The target is the C-terminal OB-fold domain-containing protein ChsH2 from Pseudomonadota: MKMSETKATLLKAPFELSYKYKRSSGPIMSQVFEGLAKKKILGSKSKANKVYAPAAEYDPHTREALTELIEVGPGGIIESWSWVHQPSNHHLIQTPFAFALIKLDGADTAMLHMISDCEKSDLAIGNRVKAVWSETPTESIADIQHFILDI

The starting design is a 76-residue minibinder: GHESRDELEKDVKELEKMLKFLEKKYKGGFNIIIKALKRLLKFAKVYFEFHEDDDEDLDEIRHYLQWVKYMIYAFL

Computed backbone of the complex, before any changes:
Amino acid sequence: MKMSETKATLLKAPFELSYKYKRSSGPIMSQVFEGLAKKKILGSKSKANKVYAPAAEYDPHTREALTELIEVGPGGIIESWSWVHQPSNHHLIQTPFAFALIKLDGADTAMLHMISDCEKSDLAIGNRVKAVWSETPTESIADIQHFILDI
Amino acid sequence: GHESRDELEKDVKELEKMLKFLEKKYKGGFNIIIKALKRLLKFAKVYFEFHEDDDEDLDEIRHYLQWVKYMIYAFL
Repeated sequence: MKMSETKATLLKAPFELSYKYKRSSGPIMSQVFEGLAKKKILGSKSKANKVYAPAAEYDPHTREALTELIEVGPGGIIESWSWVHQPSNHHLIQTPFAFALIKLDGADTAMLHMISDCEKSDLAIGNRVKAVWSETPTESIADIQHFILDI
Repeated sequence: GHESRDELEKDVKELEKMLKFLEKKYKGGFNIIIKALKRLLKFAKVYFEFHEDDDEDLDEIRHYLQWVKYMIYAFL
């Protein structure tokens, strides 16, 4: 199995903009990943003003192309979490941490990521978190190392 | 080496099976996290519906699926 990260995908706009726009604006997800390397989180916005974070090229229910990008976070609030008391060898975080649904500022959906450097008792719905960024960005989801409490 | 479209679609199917297993294993306890993982996987599936031609560069969806794999395996 190949363990390498996926690379940016050329934009394929709904049926009329596919190839001729890839060099001018790049694919939607390419712009999202480029933003992560620059410490920006981008969500995608529907015509109904719903902001998805993480961004998607298509609405999974309506199939609407989601071509408008909007900056979200990088702070947000905790919606829910699962505590990992004893991390295993494959976890990137080797001290107790949380997997969490984080509603980033400006987003209408929650993004799954990790919260580290906290006690289980410090976690509550609505508590603030902020992103901690990798020092060696790769234009990937891993550019957000984890979140920490922002109290 | 980059994964072909067929390999990526097989990965999606395997991840779906893993999510069903996790949903049964963790019934009630991690339901919201498992639903979030299913949502991530659904974005990839919808992407494949719009990019069925063999000519499409699939690098971004490979990146996205690696993130989904990462979160699922880390959750185990």

The binder's second and third helices lie across the site. On the target, they cover a strand surface around Ser82, Phe99 and Leu112, a loop running from Pro54 to Arg63, and a helix bearing Met29, Ser30 and Phe33. All structures and outcomes here are computed, not measured. Every mutation is in the binder, and each variant is built on and compared with the best design so far.

## Variant 1: F50Y + A74V

Binder Phe50 rests against target Tyr58 and Arg63, while Ala74 touches target Phe99 and hydrogen-bonds through its backbone to His91. The variant is a poorer predicted binder. It has no reliable pose, so neither the added hydroxyl nor the branched valine can be singled out.

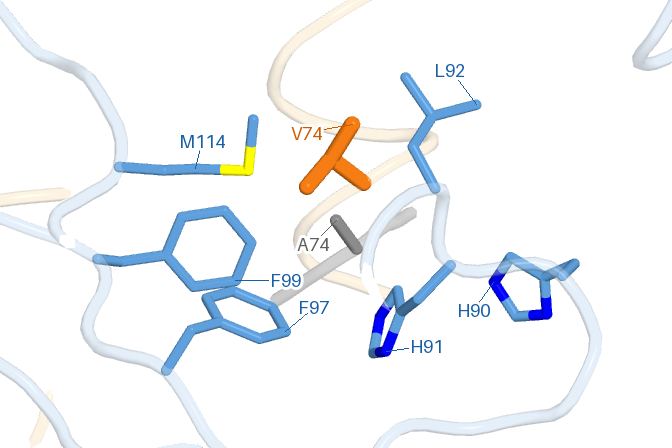
A74V near target His91 and Phe99, with the old side chain gray, the new one orange and target residues blue. Dashes in these pictures mark polar contacts in a single prediction; the text follows the consensus of the predictions, so the two can differ.

## Variant 2: I33Q + A74Q

Binder Ile33 packs against target Leu112, and Ala74 again starts beside target His91 and Phe99. Predicted binding is stronger, and both mutations are kept. Gln33 hydrogen-bonds to target Ser82 and the Phe99 backbone while still touching Leu112. Gln74 retains the backbone bond and reaches target Met114. Glutamine probably suits these partly polar surfaces because it can both pack and hydrogen-bond, though the credit cannot be divided.

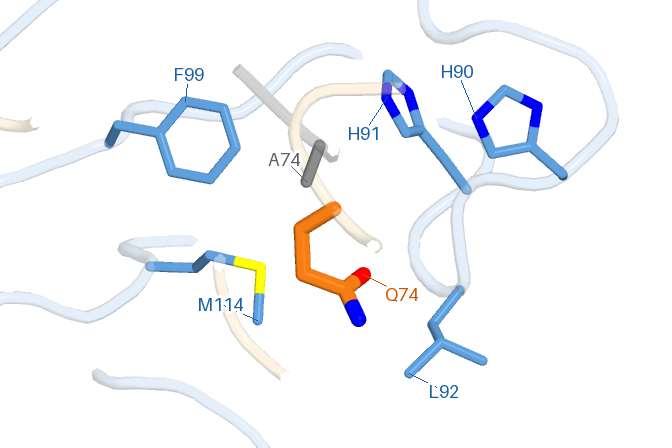
A74Q with target His91, Phe99 and Met114.

## Variant 3: H63K

Binder His63 hydrogen-bonds to target Tyr21 and also touches Met29, Ser30 and Phe33. This single mutation is predicted to improve binding greatly and is carried forward. Lys63 gives up Tyr21 but keeps the other contacts. Binder Glu60 gains a hydrogen bond to target Ser30, and binder Tyr64 now packs against target Glu57. The flexible lysine may let its neighbours settle more closely.

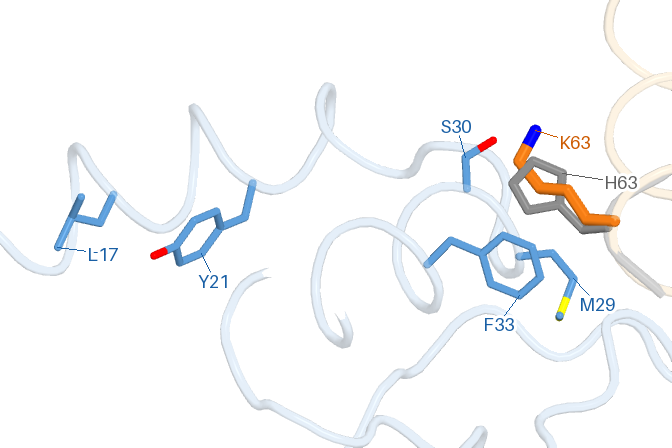
H63K with target Tyr21, Met29, Ser30 and Phe33.

## Variant 4: I32F + Y64W

Binder Ile32 touches target Leu101. Tyr64 lies against target Met29 and Glu57 and hydrogen-bonds to the backbone of Ala55 and Glu57. Predicted binding is much weaker. Phe32 only grazes the target, and Trp64 packs against target Met29 and Ala55 without those hydrogen bonds. Losing the tyrosine hydroxyl is a plausible cause, although Phe32 may contribute.

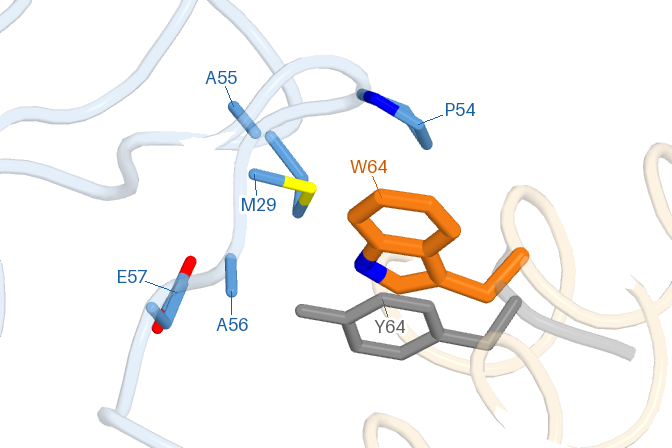
Y64W with target Met29, Ala55 and Glu57.

## Variant 5: F50I

Here binder Phe50, against target Tyr58 and Arg63, changes alone. The result is a far poorer predicted binder. Ile50 touches the same residues, but binder Glu60 loses its bonds to the backbone of target Met29 and Ser30. With the small Val46 next to it on the binder, isoleucine may fill this corner less well than a flat ring.

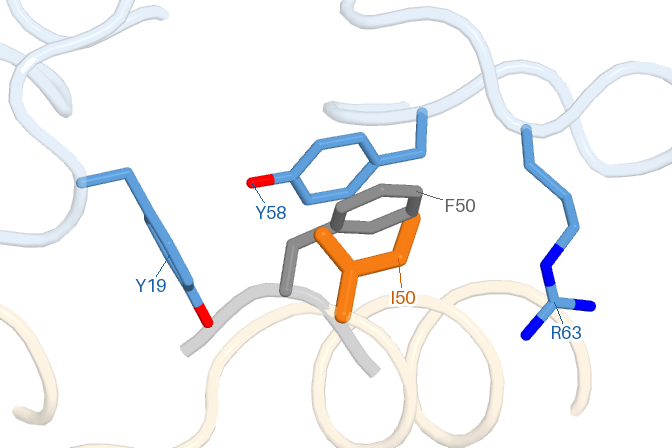
F50I with target Tyr58 and Arg63, the old binder superposed on the new pose.

## Variant 6: K63Q + F75E

Binder Lys63 lies along target Met29, Ser30 and Phe33, and Phe75 meets target Phe99. The pair is predicted to impair binding severely. No dependable pose emerges. A carboxylate beside an aromatic ring could be costly to desolvate, but the loss of lysine may matter too.

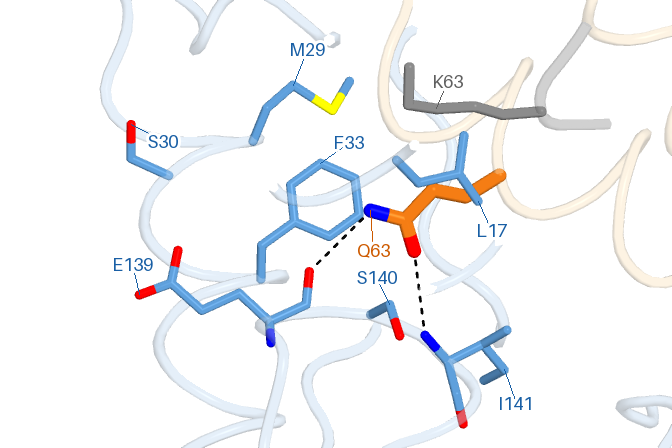
K63Q near target Met29, Ser30 and Phe33.

## Variant 7: K42E + Y70L

Binder Lys42 touches target Pro60, and Tyr70 covers target Leu92, Ile141 and Ala142. Predicted binding is far weaker. The binder shifts, Glu42 finds no lasting partner, and Leu70 keeps only target Leu92. Both replacements are shorter, so either could be failing to reach its nonpolar surface.

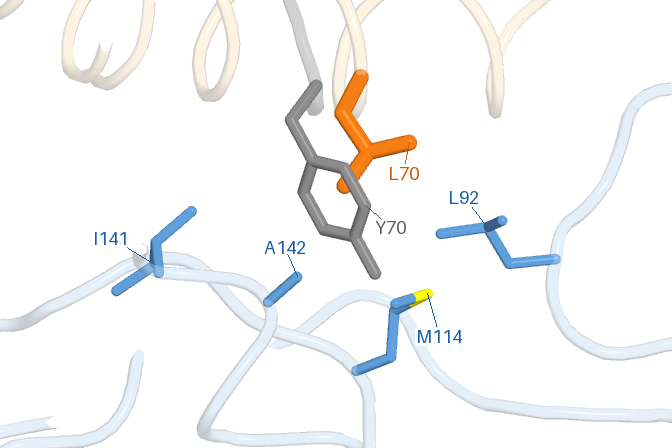
Y70L with target Leu92, Ile141 and Ala142.

## Variant 8: L37Y + F75L

Binder Leu37 sits on target Leu112, and Phe75 on target Phe99. This variant is a much poorer predicted binder. Its placement is too uncertain for contacts to explain why, but tyrosine might crowd the strand surface, or leucine might cover Phe99 inadequately.

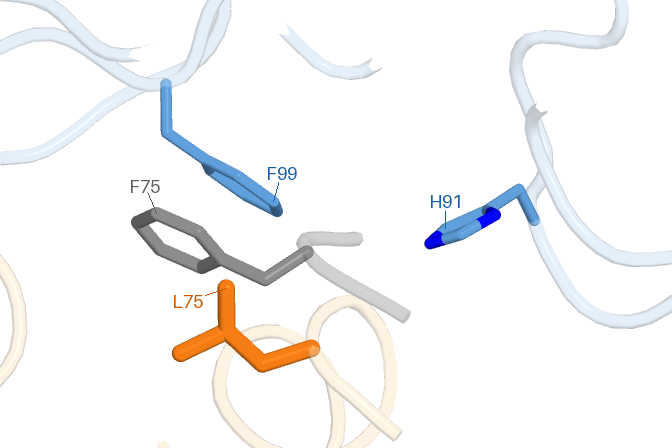
F75L near target His91 and Phe99.

## Variant 9: Y47W + M71L

Binder Tyr47 packs against target Glu57 and Tyr58, and Met71 against target Leu112 and His113. Together the mutations are predicted to impair binding. Trp47 extends to target Pro27 and Met29, while Leu71 trades target His113 for Phe99. Binder His51 loses its hold on target Tyr58, suggesting that the larger ring may disturb nearby packing.

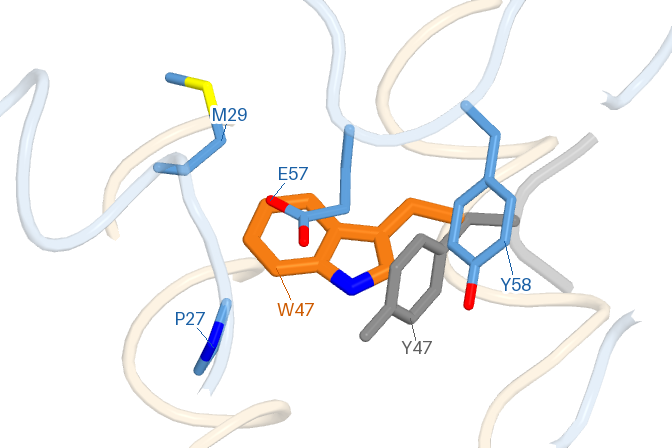
Y47W with target Pro27, Met29, Glu57 and Tyr58.

## Variant 10: F30M + F50I

Binder Phe30 spans target Ser82, Val84 and Phe99, while Phe50 meets target Tyr58 and Arg63. Predicted binding is much weaker. The pose moves, with Met30 losing target Val84 and Ile50 losing target Arg63. F50I was already costly alone in this background, so the methionine's effect is unclear.

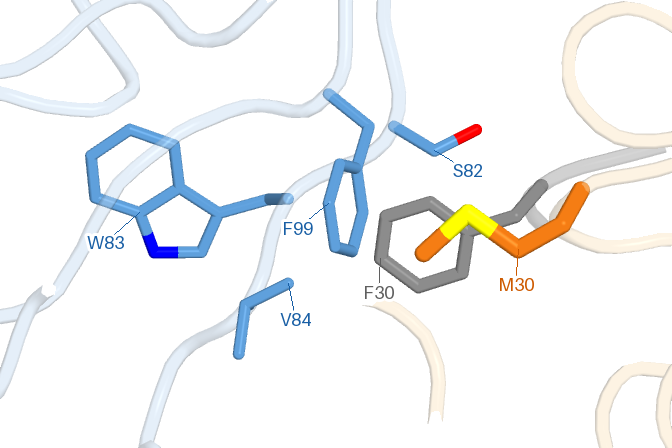
F30M with target Ser82, Val84 and Phe99.

## Variant 11: V46A

Binder Val46 nestles among target Tyr58, Pro60 and Arg63. Trimming it is predicted to impair binding sharply. Ala46 reaches only Pro60, and the salt bridge from binder Glu49 to target Arg63 disappears. Valine's bulk probably fills this hollow and helps position the arginine.

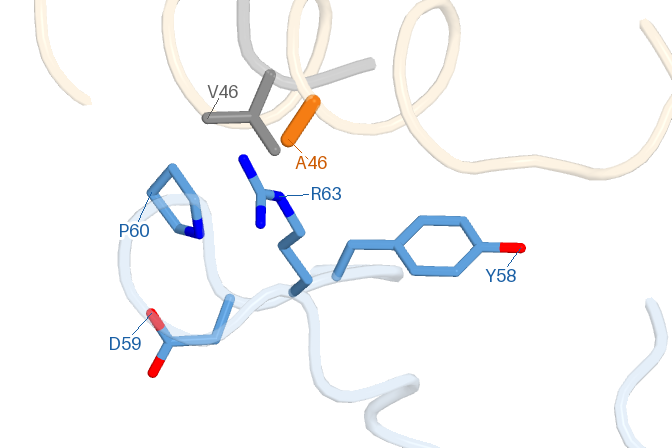
V46A with target Tyr58, Pro60 and Arg63.

## Variant 12: F43L + K63R

Binder Phe43 lies over target Ala55, Ala56 and Pro60, and Lys63 along target Met29, Ser30 and Phe33. The variant is a far poorer predicted binder. Leu43 loses target Ala55. The binder's new Arg63 forms a salt bridge with target Glu139 but leaves Met29 and Ser30. The charge pair apparently cannot offset the packing lost at one or both positions.

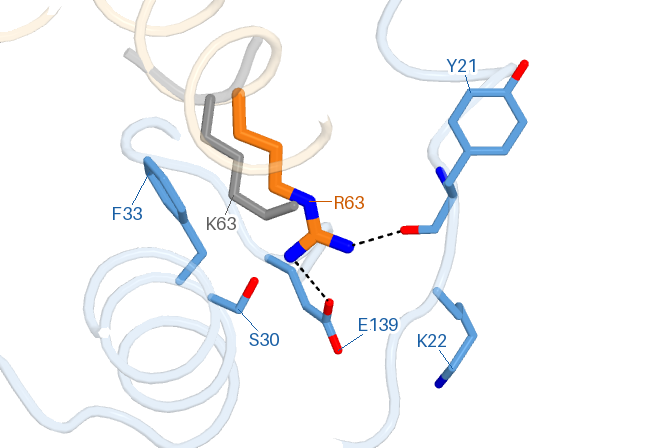
K63R with target Ser30, Phe33 and Glu139, the old binder superposed on the new pose.

## Variant 13: A36G + Y47T

Binder Ala36 just brushes target Leu101 and Leu112, while Tyr47 touches target Glu57 and Tyr58. Predicted binding is stronger, and both mutations are retained. Gly36 makes little contact, and Thr47 keeps only Tyr58. Elsewhere, binder Gln33 exchanges its bond to the target Phe99 backbone for one to Ser80 and packs against Trp81, and binder Phe30 reaches target Trp83. Less bulk at either position may let the helix seat better on the strands.

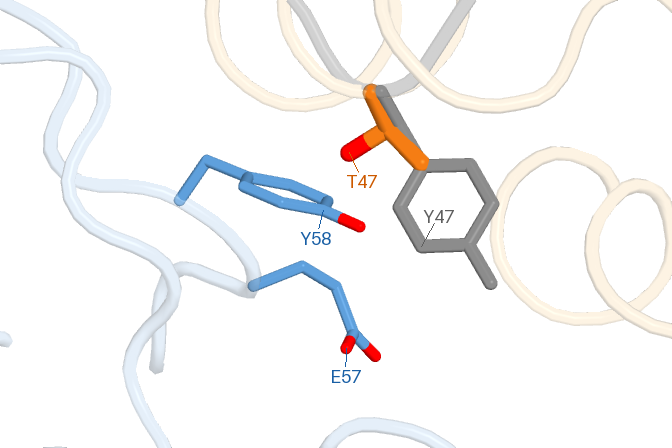
Y47T with target Glu57 and Tyr58.

## Variant 14: V46L + F50I

Binder Val46 now touches only target Arg63, and Phe50 touches target Tyr58 and Arg63. Predicted binding is essentially unchanged, so neither mutation is kept. Leu46 spreads across target Tyr58, Pro60 and Arg63, and Ile50 keeps the ring's partners. The larger leucine may compensate for F50I, although the mutations retained from variant 13 could also explain this tolerance.

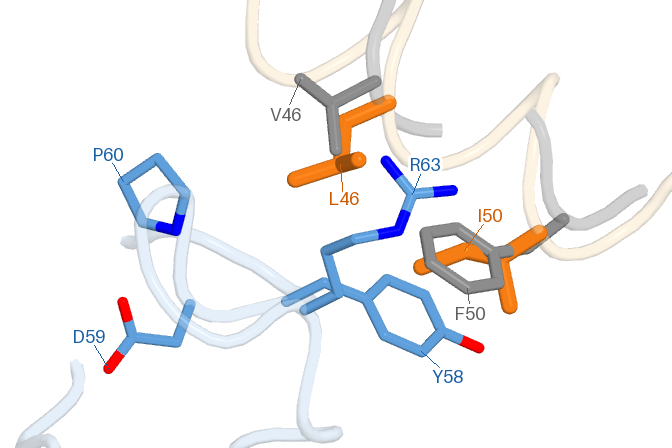
V46L + F50I with target Tyr58, Pro60 and Arg63.

## Variant 15: E60S + M71F

Binder Glu60 hydrogen-bonds to target Ser30 and the backbone of Met29 and Ser30, but sits near the like-charged Glu57. Met71 touches target Leu112 and His113. The variant is about as good a predicted binder and is not adopted. Ser60 gives up the old bonds for one to target Glu57, and Phe71 adds target Met114 and Ile141. Reduced repulsion and extra packing may balance the lost bonds.

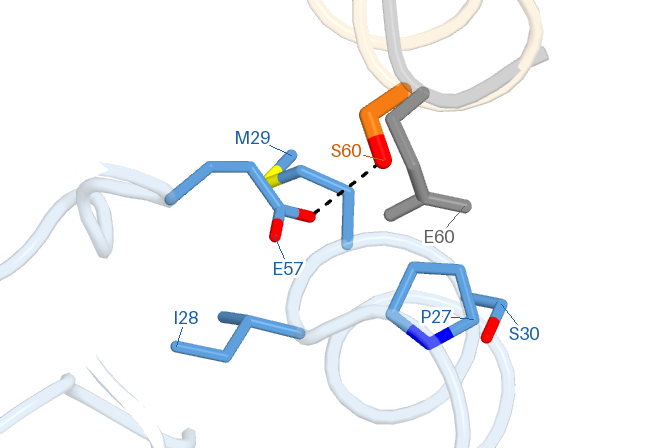
E60S with target Met29, Ser30 and Glu57.

## Variant 16: Q33A + L40M

Binder Gln33 hydrogen-bonds to target Ser80 and Ser82 and packs among Trp81, Phe99, Ala100 and Leu112. Leu40 touches target Pro54. These mutations are predicted to impair binding heavily. Met40 keeps its partner, whereas Ala33 has no side-chain hydrogen bonds and touches only target Phe99 and Leu112. Glutamine's removal is the likelier cause, though it is not tested alone.

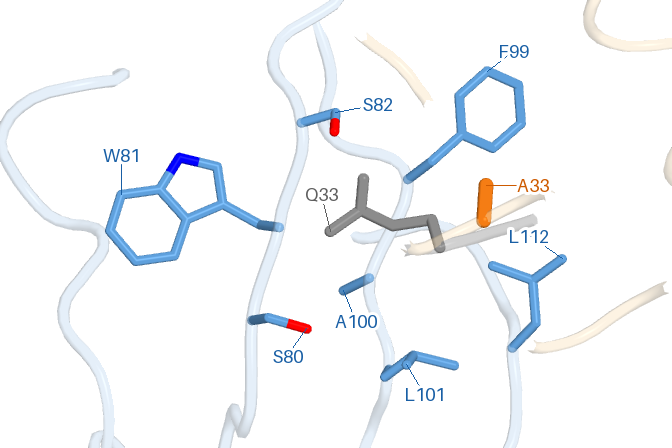
Q33A with target Ser80, Ser82, Phe99 and Leu112.

## What the target wants

The best design overall is variant 13, a far better predicted binder than the start, carrying I33Q + A36G + Y47T + H63K + A74Q: GHESRDELEKDVKELEKMLKFLEKKYKGGFNIQIKGLKRLLKFAKVTFEFHEDDDEDLDEIRKYLQWVKYMIYQFL

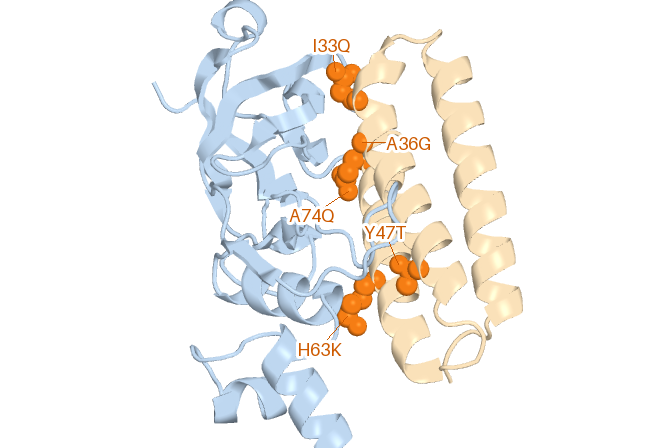
The final complex, with the target pale blue, the binder pale orange and side chains that differ from the start as orange spheres.

On the target's strands, the predictions favor binder Gln33 bonding to the serines, surrounded by nonpolar packing from Phe30, Leu37 and Phe75, with Gln74 reaching toward target Met114. At the target's Tyr58 loop, they favor enough hydrophobic bulk at binder positions 43, 46 and 50, Glu49 paired with target Arg63, and small residues at binder 47 and, nearer the strands, 36.

Against the target's Met29 helix, lysine at binder position 63 gives the clearest single gain. Binder Tyr64 bonds to the target loop's backbone, while Trp67, never varied, and Tyr70 cover target Ile141. Binder positions 60 and 71 appear more permissive.

The predictions argue against alanine at binder position 46, and against isoleucine at 50 on its own. With less certainty, because the evidence comes from paired mutations, they also disfavor removing Gln33 or the Tyr64 hydroxyl, replacing Lys63, enlarging positions 37 or 47, and giving up the rings at 43, 70 or 75.